Target, a bacterial ABM domain-containing protein: MLIRVVRMKFRPEAVPAFLENFEANKNSIRNFPGCQHLELWQDHDSENIFMTYSHWESEEALNQYRDSELFKSVWSFTRALFSEKPQALSSKKMQEVGK

Starting nanobody (VHH): EVQLVESGGGLVQPGGSLRLSCAASGRGFSTLNLAWYRQAPGKGRELVAGITYRGNTFYADSVKGRFTISRDNAKNTLYLQMNSLRPEDTAVYYCVAYPNPRGGPSSGGYENWEYWGQGTLVTVSS

In silico complex, binder last:
Amino acid sequence: MLIRVVRMKFRPEAVPAFLENFEANKNSIRNFPGCQHLELWQDHDSENIFMTYSHWESEEALNQYRDSELFKSVWSFTRALFSEKPQALSSKKMQEVGK
Amino acid sequence: EVQLVESGGGLVQPGGSLRLSCAASGRGFSTLNLAWYRQAPGKGRELVAGITYRGNTFYADSVKGRFTISRDNAKNTLYLQMNSLRPEDTAVYYCVAYPNPRGGPSSGGYENWEYWGQGTLVTVSS
């Protein structure tokens, strides 16, 4: 399982446009083959900084999504809304600590 | 497919106004996200204004308060009202459409993820 985090900073007035675009596409992304989980986070302090947090069954599954028409169409509009270059990282879970 | 044709450009004096139109052909106009970009001589393309399929608008700081983006889904037309024009607004203005992958024929009816018009020239000069 691959954990993917994408951090995006938007023009402040473009935040409603981003949220609208995410609402329109979130179910398609969540149901893309190999997607196991999807969350949208807003930065605690900055209303125009957001992160997607997602789980993919493999790096290959993530790459198939990123090469898809779904990703290309969503990203084409989303990148028009950024105020700075997005950051992305992939990780694996090393430990999960219970109570 | 979507085809976009801009019109309404021309020569105008500083402080003047112009209204650009972008006529879209093809089905599904009401589901498109739309934008105006511009390209000044020797510069890259820059966002001017955008409007989502649900009507949310956003603007570049340089045009906010002077320009207004709007859409008429019944006429398949995108507009840009440009007021208080300045020499630095001189550029070729492009209409851009972003297909939304929402339902139906979006993936089957669109071969690209963004469509561009050929542009209309706006010259602001005394």
């Amino acid at each position: 399982m691959l954990i993917r985090v994408v951090r995006m900073k938007f023009r402040p007035e473009a935040v409603p446009a981003f949220l609208e675009n995410f609402e329109a596409n979130k179910n398609s992304i969540r149901n893309f083959p190999g997607c196991q989980h999807l969350e949208l986070w807003q930065d605690h302090d900055s209303e125009n900084i957001f992160m997607t947090y997602s789980h993919w069954e493999s790096e290959e599954a993530l790459n198939q999504y990123r090469d898809s028409e779904l990703f290309k169409s969503v990203w084409s509009f989303t990148r028009a809304l950024f105020s700075e270059k997005p950051q992305a990282l992939s990780s694996k879970k090393m430990q999960e600590v219970g109570k | 497919e979507v085809q976009l044709v801009e019109s309404g450009g021309g020569l105008v004096q500083p402080g003047g106004s112009l209204r650009l139109s972008c006529a879209a052909s093809g089905r599904g106009f009401s589901t498109l996200n739309l934008a105006w970009y511009r390209q000044a001589p020797g510069k890259g393309r820059e966002l001017v204004a955008g409007i989502t399929y649900r009507g949310n608008t956003f603007y570049a700081d340089s045009v906010k308060g002077r320009f207004t983006i709007s859409r008429d889904n019944a006429k398949n037309t995108l507009y840009l009202q440009m007021n208080s024009l300045r020499p630095e607004d001189t550029a070729v203005y492009y209409c851009v459409a972003y297909p939304n992958p929402r339902g139906g024929p979006s993936s089957g009816g669109y071969e690209n993820w963004e469509y561009w018009g050929q542009g209309t020239l706006v010259t602001v000069s005394s």

The site was largely helical. In the starting model, the binder's CDR2 lay against target Glu13, Ala14, Ala17 and Glu20 and reached the hydrophobic pair Phe77 and Leu81. Binder Asn33 in CDR1 also met target Phe77, while CDR3 mainly covered the target stretch from Leu70 to Arg79.

Nothing was measured at the bench: every structure and effect here was a computed prediction. Each variant was compared with the template, the best design up to that point. Residues are numbered sequentially along each chain, without an antibody scheme.

## Variant 1: R102L, W113F

With R102L and W113F in CDR3, the design ranked higher and became the template. Leu102 gave up arginine's contact with target Ala24 and only grazed Leu70. Trp113 had rested on target Lys72, Ser73 and Ser76, whereas Phe113 lay against Glu69, Lys72 and Ser73 and made a backbone hydrogen bond to Ser76. Binder Glu114 also gained a hydrogen bond to that serine. The smaller ring may have fitted better, though the changes were not separated.

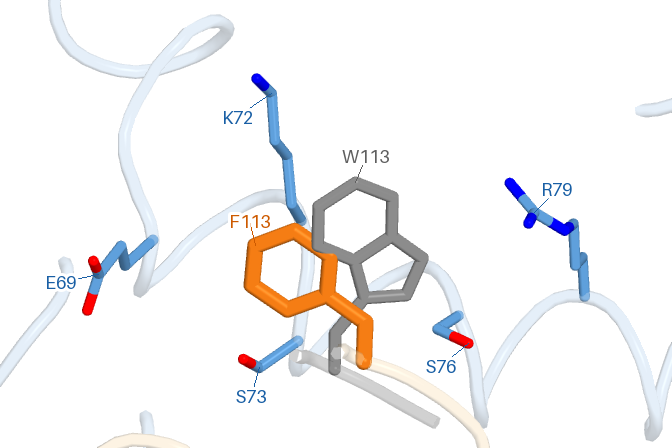
W113F beside target Glu69, Lys72, Ser73, Ser76 and Arg79, with the old side chain gray, the new one orange and target residues blue. These views use one predicted model apiece and draw its polar contacts as dashes; the text counts only contacts that most of the models share.

## Variant 2: F113A

The predicted effect of F113A was strongly negative. Alanine still touched target Lys72 and Ser73 but lost Glu69 and the backbone bond to Ser76. Farther away, CDR2 lost contacts with target Glu13, and new hydrogen bonds elsewhere did not compensate. A methyl group was probably too small to replace the ring's packing against the helix.

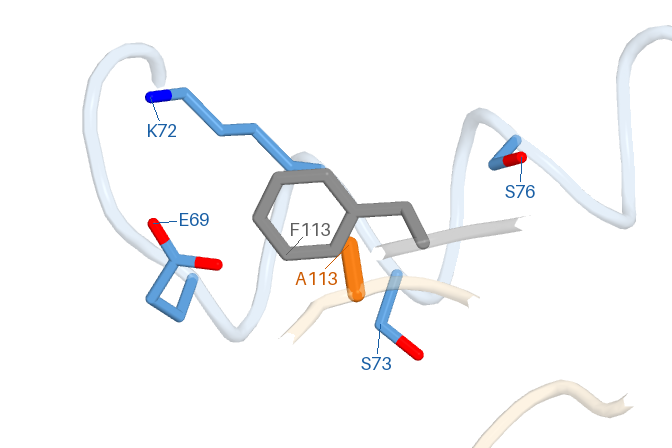
F113A with target Glu69, Lys72, Ser73 and Ser76.

## Variant 3: Y53N

Y53N, in CDR2, ranked lower. Tyrosine had leaned on target Glu20, which the shorter asparagine scarcely reached. An aromatic ring can cover the aliphatic part of a glutamate, and losing that cover may explain the drop.

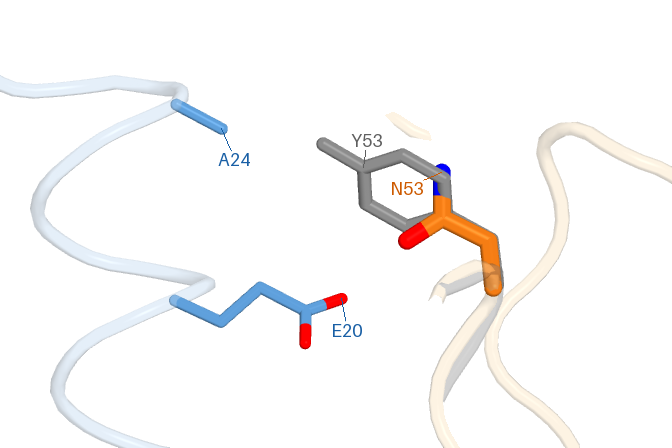
Y53N near target Glu20 and Ala24.

## Variant 4: R54Y, F113E

Pairing R54Y in CDR2 with F113E in CDR3 sent the design far lower. In the template, Arg54 had touched target Glu20 and made a backbone hydrogen bond to it, while Phe113 lay beside target Glu69. The variant could not be placed reliably, so its contacts were unknown. Putting a carboxylate where a ring had met an acidic residue was a plausible cause, but R54Y may have contributed.

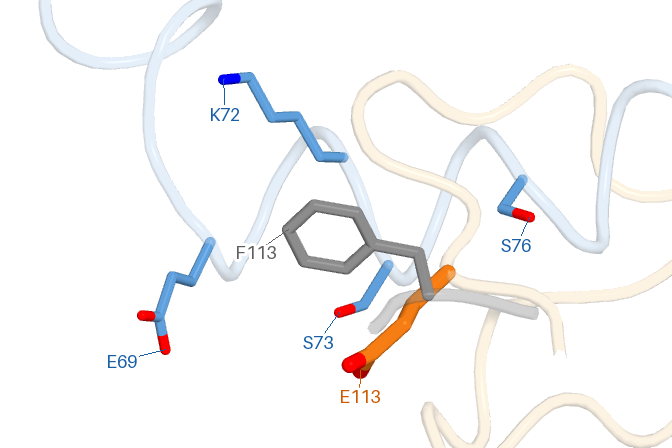
F113E, laid onto the template's pose, with target Glu69, Lys72, Ser73 and Ser76.

## Variant 5: Y98V, L102M

The CDR3 changes Y98V and L102M had a large negative predicted effect. Tyr98 had spanned target Ser76 and Phe77, but valine reached only Phe77, and binder Phe113 lost its backbone bond to Ser76. Met102 found target Asn25 and Ser28, and binder Arg54 gained a salt bridge to target Glu20. These additions apparently counted for less than the support lost around Ser76, although neither change was tested alone.

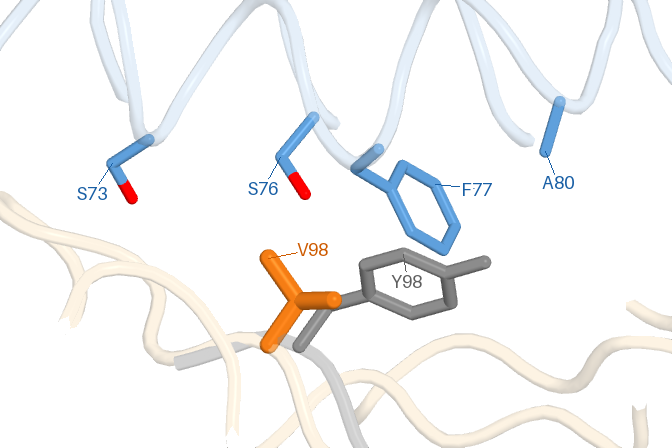
Y98V with target Ser73, Ser76, Phe77 and Ala80.

## Variant 6: N33F, Y53F

The variant carrying N33F and Y53F ranked far lower. Phe33 kept asparagine's contact with target Phe77 and added Asn21, while Phe53 only brushed the Glu20 that tyrosine had covered. Target Glu13 lost a backbone hydrogen bond from binder Tyr59 and a salt bridge from binder Lys64. Bulk at position 33 may have shifted the binder, but the missing tyrosine hydroxyl could also have mattered.

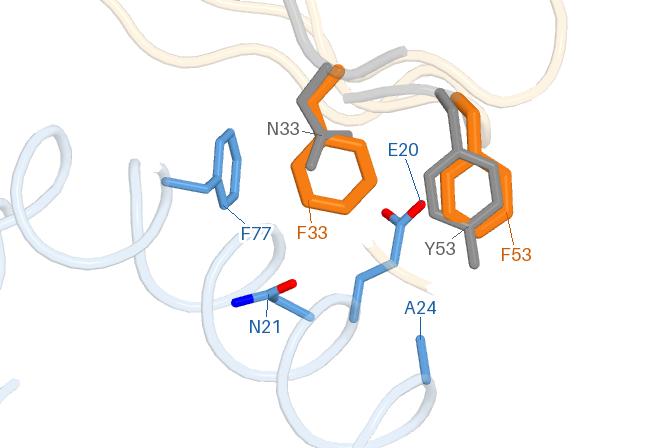
N33F and Y53F among target Glu20, Asn21, Ala24 and Phe77.

## Variant 7: N33I

On its own, N33I was strongly negative in the prediction. Asn33 had sat against target Phe77, and with isoleucine no dependable arrangement of the complex emerged. An aromatic neighbour might seem to invite a hydrophobic residue, yet this position appeared to need asparagine's shape or polarity.

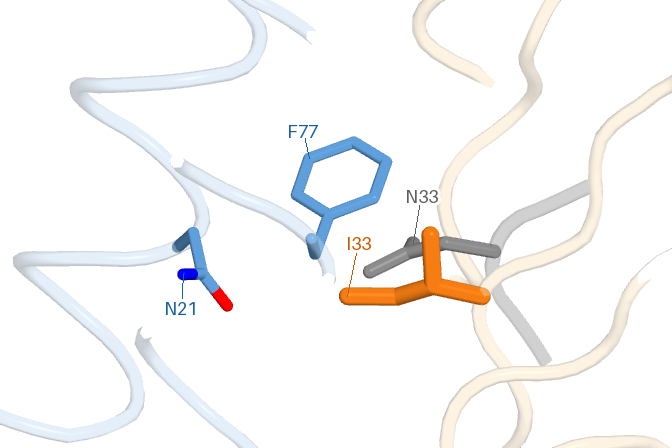
N33I next to target Asn21 and Phe77.

## Variant 8: F58W

Enlarging a CDR2 ring with F58W lowered the ranking. Tryptophan met the same target residues as phenylalanine: Glu13, Ala14, Ala17, Phe77 and Leu81. However, neighbouring binder Tyr59 lost its backbone hydrogen bond to Glu13. The indole thus found no new partner and may have nudged the adjacent backbone away.

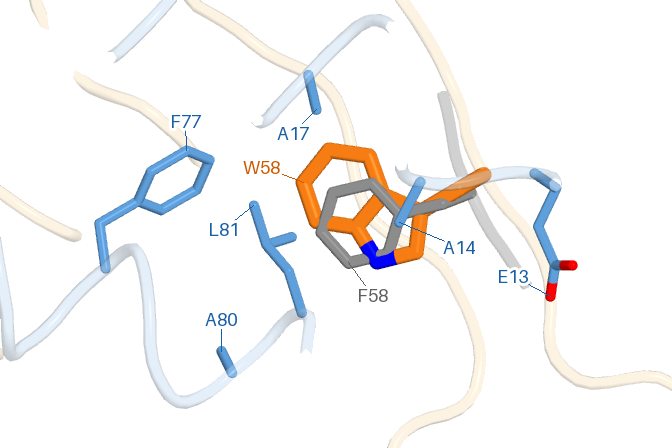
F58W with target Glu13, Ala14, Ala17, Phe77, Ala80 and Leu81.

## Variant 9: N56T, E114I

For N56T with E114I, the predicted effect was positive, and both entered the template. In CDR2, Thr56 kept asparagine's hydrogen bond to target Glu20 and added contact with Pro16 and Ala17, as suits a side chain bearing both a hydroxyl and a methyl. In CDR3, Ile114 touched target Ser76 but gave up glutamate's hydrogen bond there and its salt bridge to Arg79. Binder Leu47 regained target Arg11, while Tyr53 slipped off Glu20. Threonine seemed the likelier source of the gain, though it was not isolated.

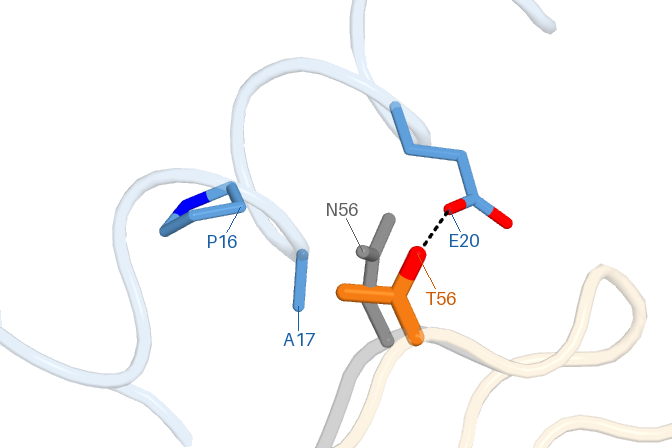
N56T beside target Pro16, Ala17 and Glu20.

## Variant 10: P101A, P105G

Replacing two CDR3 prolines, P101A and P105G, gave a lower rank. Pro101 had rested on target Leu70 and Ser73, whereas alanine moved to Asn25 and made a backbone hydrogen bond there. Pro105 had touched target Glu69, but glycine merely skimmed Ser28. Since proline restricts the backbone, the loop may have loosened and drifted from the helix.

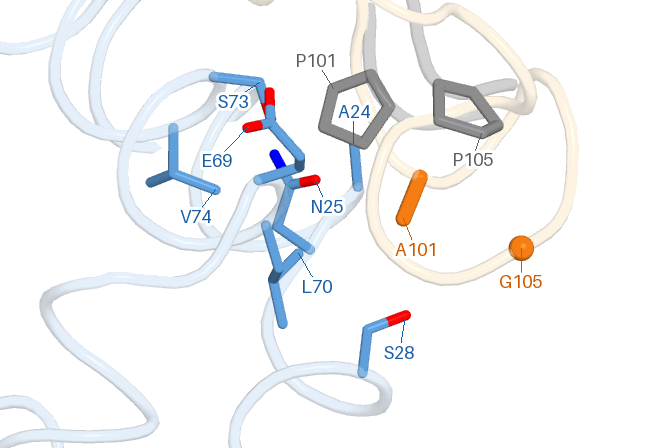
P101A and P105G with target Ala24, Asn25, Ser28, Glu69, Leu70, Ser73 and Val74.

## Variant 11: Y98N, Y110A

Y98N and Y110A together ranked far below the template. No trustworthy model of the complex resulted. Of these CDR3 residues, Tyr98 had covered target Ser76 and Phe77, while Tyr110 had hardly reached Lys72. Taken with variant 5, this suggested that the ring at 98 mattered, although both tests included a second change.

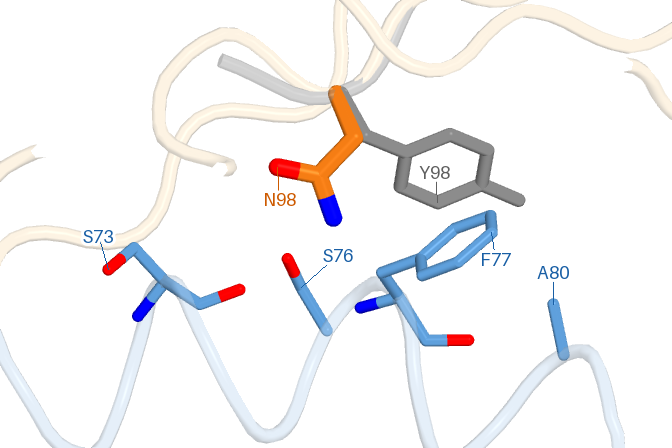
Y98N, laid onto the template's pose, with target Ser73, Ser76, Phe77 and Ala80.

## Variant 12: N33M, F113W

A strongly negative predicted effect followed N33M and F113W. The binder's placement became uncertain, so the fate of Asn33's contact with target Phe77 and Phe113's bond to Ser76 could not be read. Tryptophan at 113 had been accommodated in the starting interface, whereas both earlier variants that replaced Asn33 had fallen sharply. Methionine was therefore the stronger suspect.

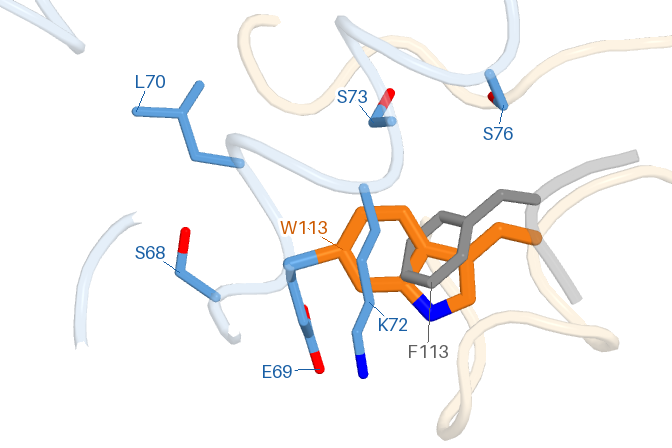
F113W with target Ser68, Glu69, Leu70, Lys72, Ser73 and Ser76.

## Variant 13: T52N

The single CDR2 change T52N ranked far lower. Threonine had fitted among target Ala17, Glu20 and Phe77 while hydrogen bonding to Glu20, and the variant gave no credible docking. Asparagine can also donate a hydrogen bond, but its longer, more polar side chain probably suited this partly hydrophobic spot poorly.

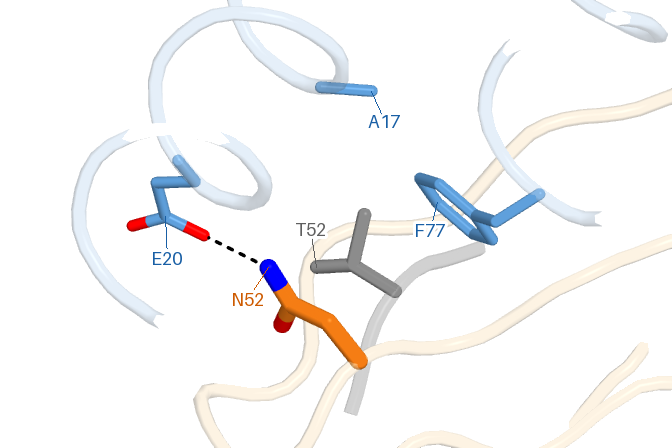
T52N among target Ala17, Glu20 and Phe77.

## Variant 14: P101L

P101L ranked higher and was carried forward. Leucine retained proline's contacts with target Leu70 and Ser73 and extended to Glu69. This put variant 10 in a different light: proline's rigidity was dispensable at 101, and hydrophobic reach toward the helix appeared to matter more.

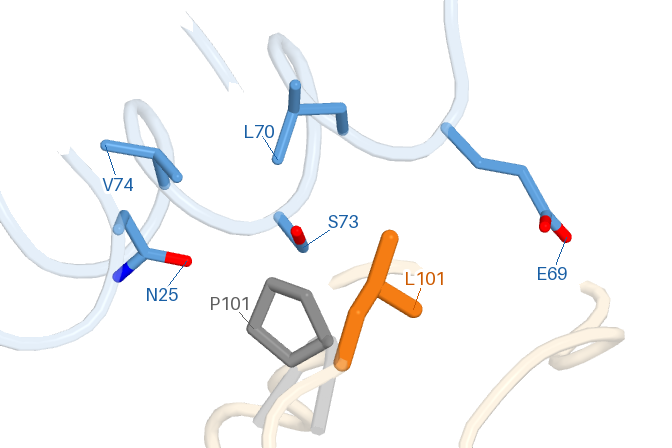
P101L with target Asn25, Glu69, Leu70, Ser73 and Val74.

## Variant 15: T57R, Y59N

The predicted effect of T57R and Y59N in CDR2 was about neutral, and the template was kept. Neither threonine nor arginine at 57 held a consistent target contact, and both tyrosine and asparagine at 59 only grazed target Glu13. These side chains seemed too peripheral to matter much.

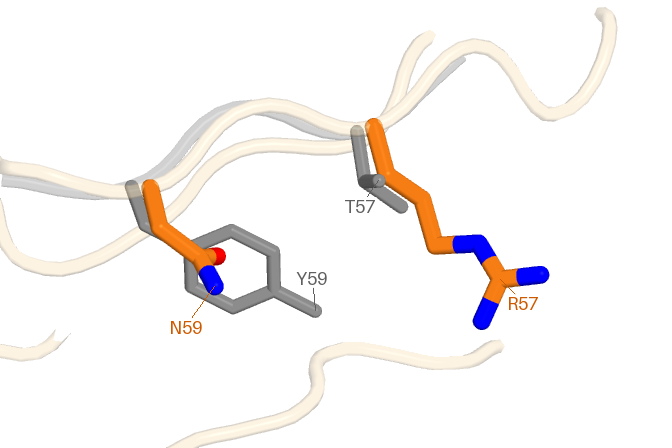
T57R and Y59N, with no target residue close enough to be drawn.

## Variant 16: T56F, G108K

With T56F and G108K, the ranking fell steeply. Phe56 touched target Pro16 and Ala17 but could not supply threonine's hydrogen bond to Glu20. In CDR3, Gly108 had brushed target Glu69, lysine found no lasting partner, and Leu101 lost its own Glu69 contact. New polar contacts from binder Lys64 and Pro99 did not offset this. The missing hydroxyl at 56 was a likely, though unisolated, cause.

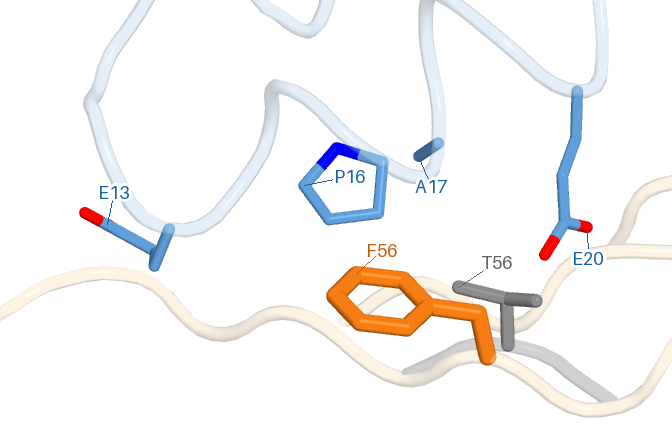
T56F beside target Glu13, Pro16, Ala17 and Glu20.

## Variant 17: L102V, G108R

L102V with G108R ranked about level with the template and was not adopted. Leu102 by then lay against target Ala24, and valine did the same. Arg108, like the lysine before it, formed no persistent contact, even though glycine had been near target Glu69. A nearby opposite charge was not enough to produce a modelled salt bridge.

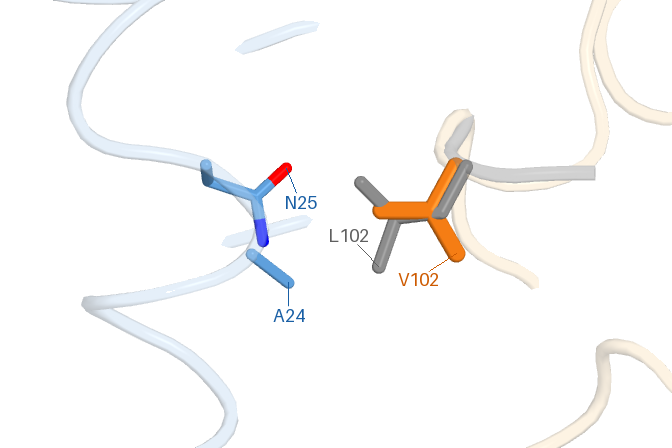
L102V near target Ala24 and Asn25.

## Variant 18: Y59H, I114E

Y59H and I114E had a positive predicted effect, and the variant became the template. His59, like tyrosine, made only glancing contact with target Glu13. Ile114 no longer had a stable partner, and restoring glutamate recovered the salt bridge to target Arg79, although binder Phe58 lost touch with Phe77. The charge pair was the more plausible explanation, suggesting that variant 9 had risen despite E114I.

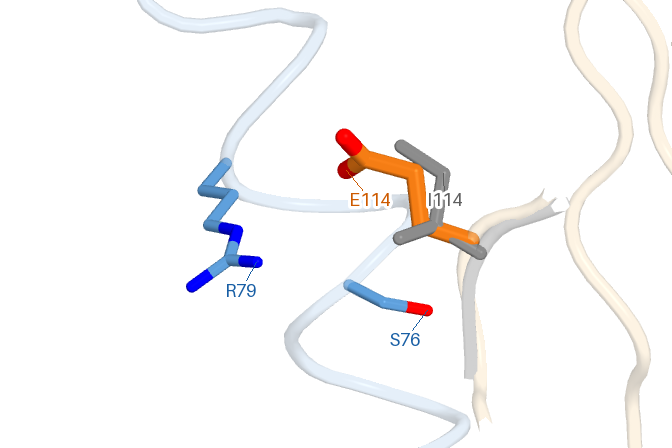
I114E with target Ser76 and Arg79.

## The final design

Variant 18 was the best overall and ranked far higher than the start. It carried N56T, Y59H, P101L, R102L and W113F, with position 114 back at its original glutamate. Its interface was predicted with confidence, although binder Asp61 lay close to the like-charged target Glu13.

Final sequence: EVQLVESGGGLVQPGGSLRLSCAASGRGFSTLNLAWYRQAPGKGRELVAGITYRGTTFHADSVKGRFTISRDNAKNTLYLQMNSLRPEDTAVYYCVAYPNLLGGPSSGGYENFEYWGQGTLVTVSS

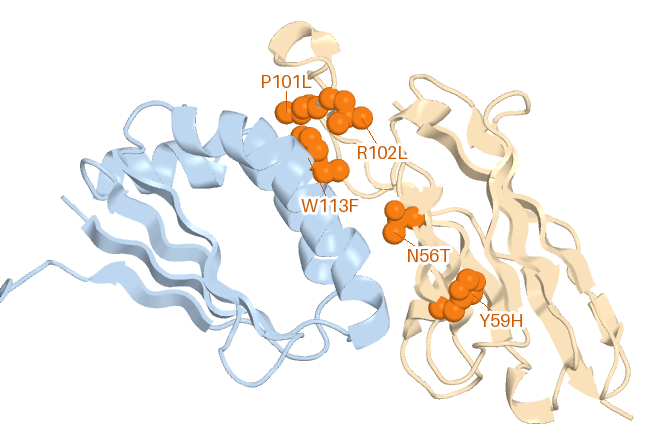
The whole final complex, with the target pale blue, the binder pale orange and side chains that differ from the start as orange spheres.

## What this target wants from a binder

Around target Ala17, Glu20 and Phe77, the predictions favored compact polar side chains: threonines at binder positions 52 and 56, each combining packing with a hydrogen bond to Glu20, and asparagine at 33. Beside them, tyrosine was preferred to asparagine at 53, and phenylalanine to tryptophan at 58, over target Ala14, Ala17 and Leu81.

Along the target helix from Glu69 to Ala80, they favored hydrophobic and aromatic cover from binder Tyr98, Leu101 and Phe113, with Glu114 facing target Arg79. The evidence for 56, 98 and 114 came only from paired changes. Binder positions 57, 59, 102 and 108 appeared more tolerant.

The predictions argued against hydrophobic replacements at 33, asparagine at 52, losing the hydrogen bond at 56, and trading the rings at 98 or 113 for small or charged residues. New contacts at the edge of the site did not make up for disturbing these central ones.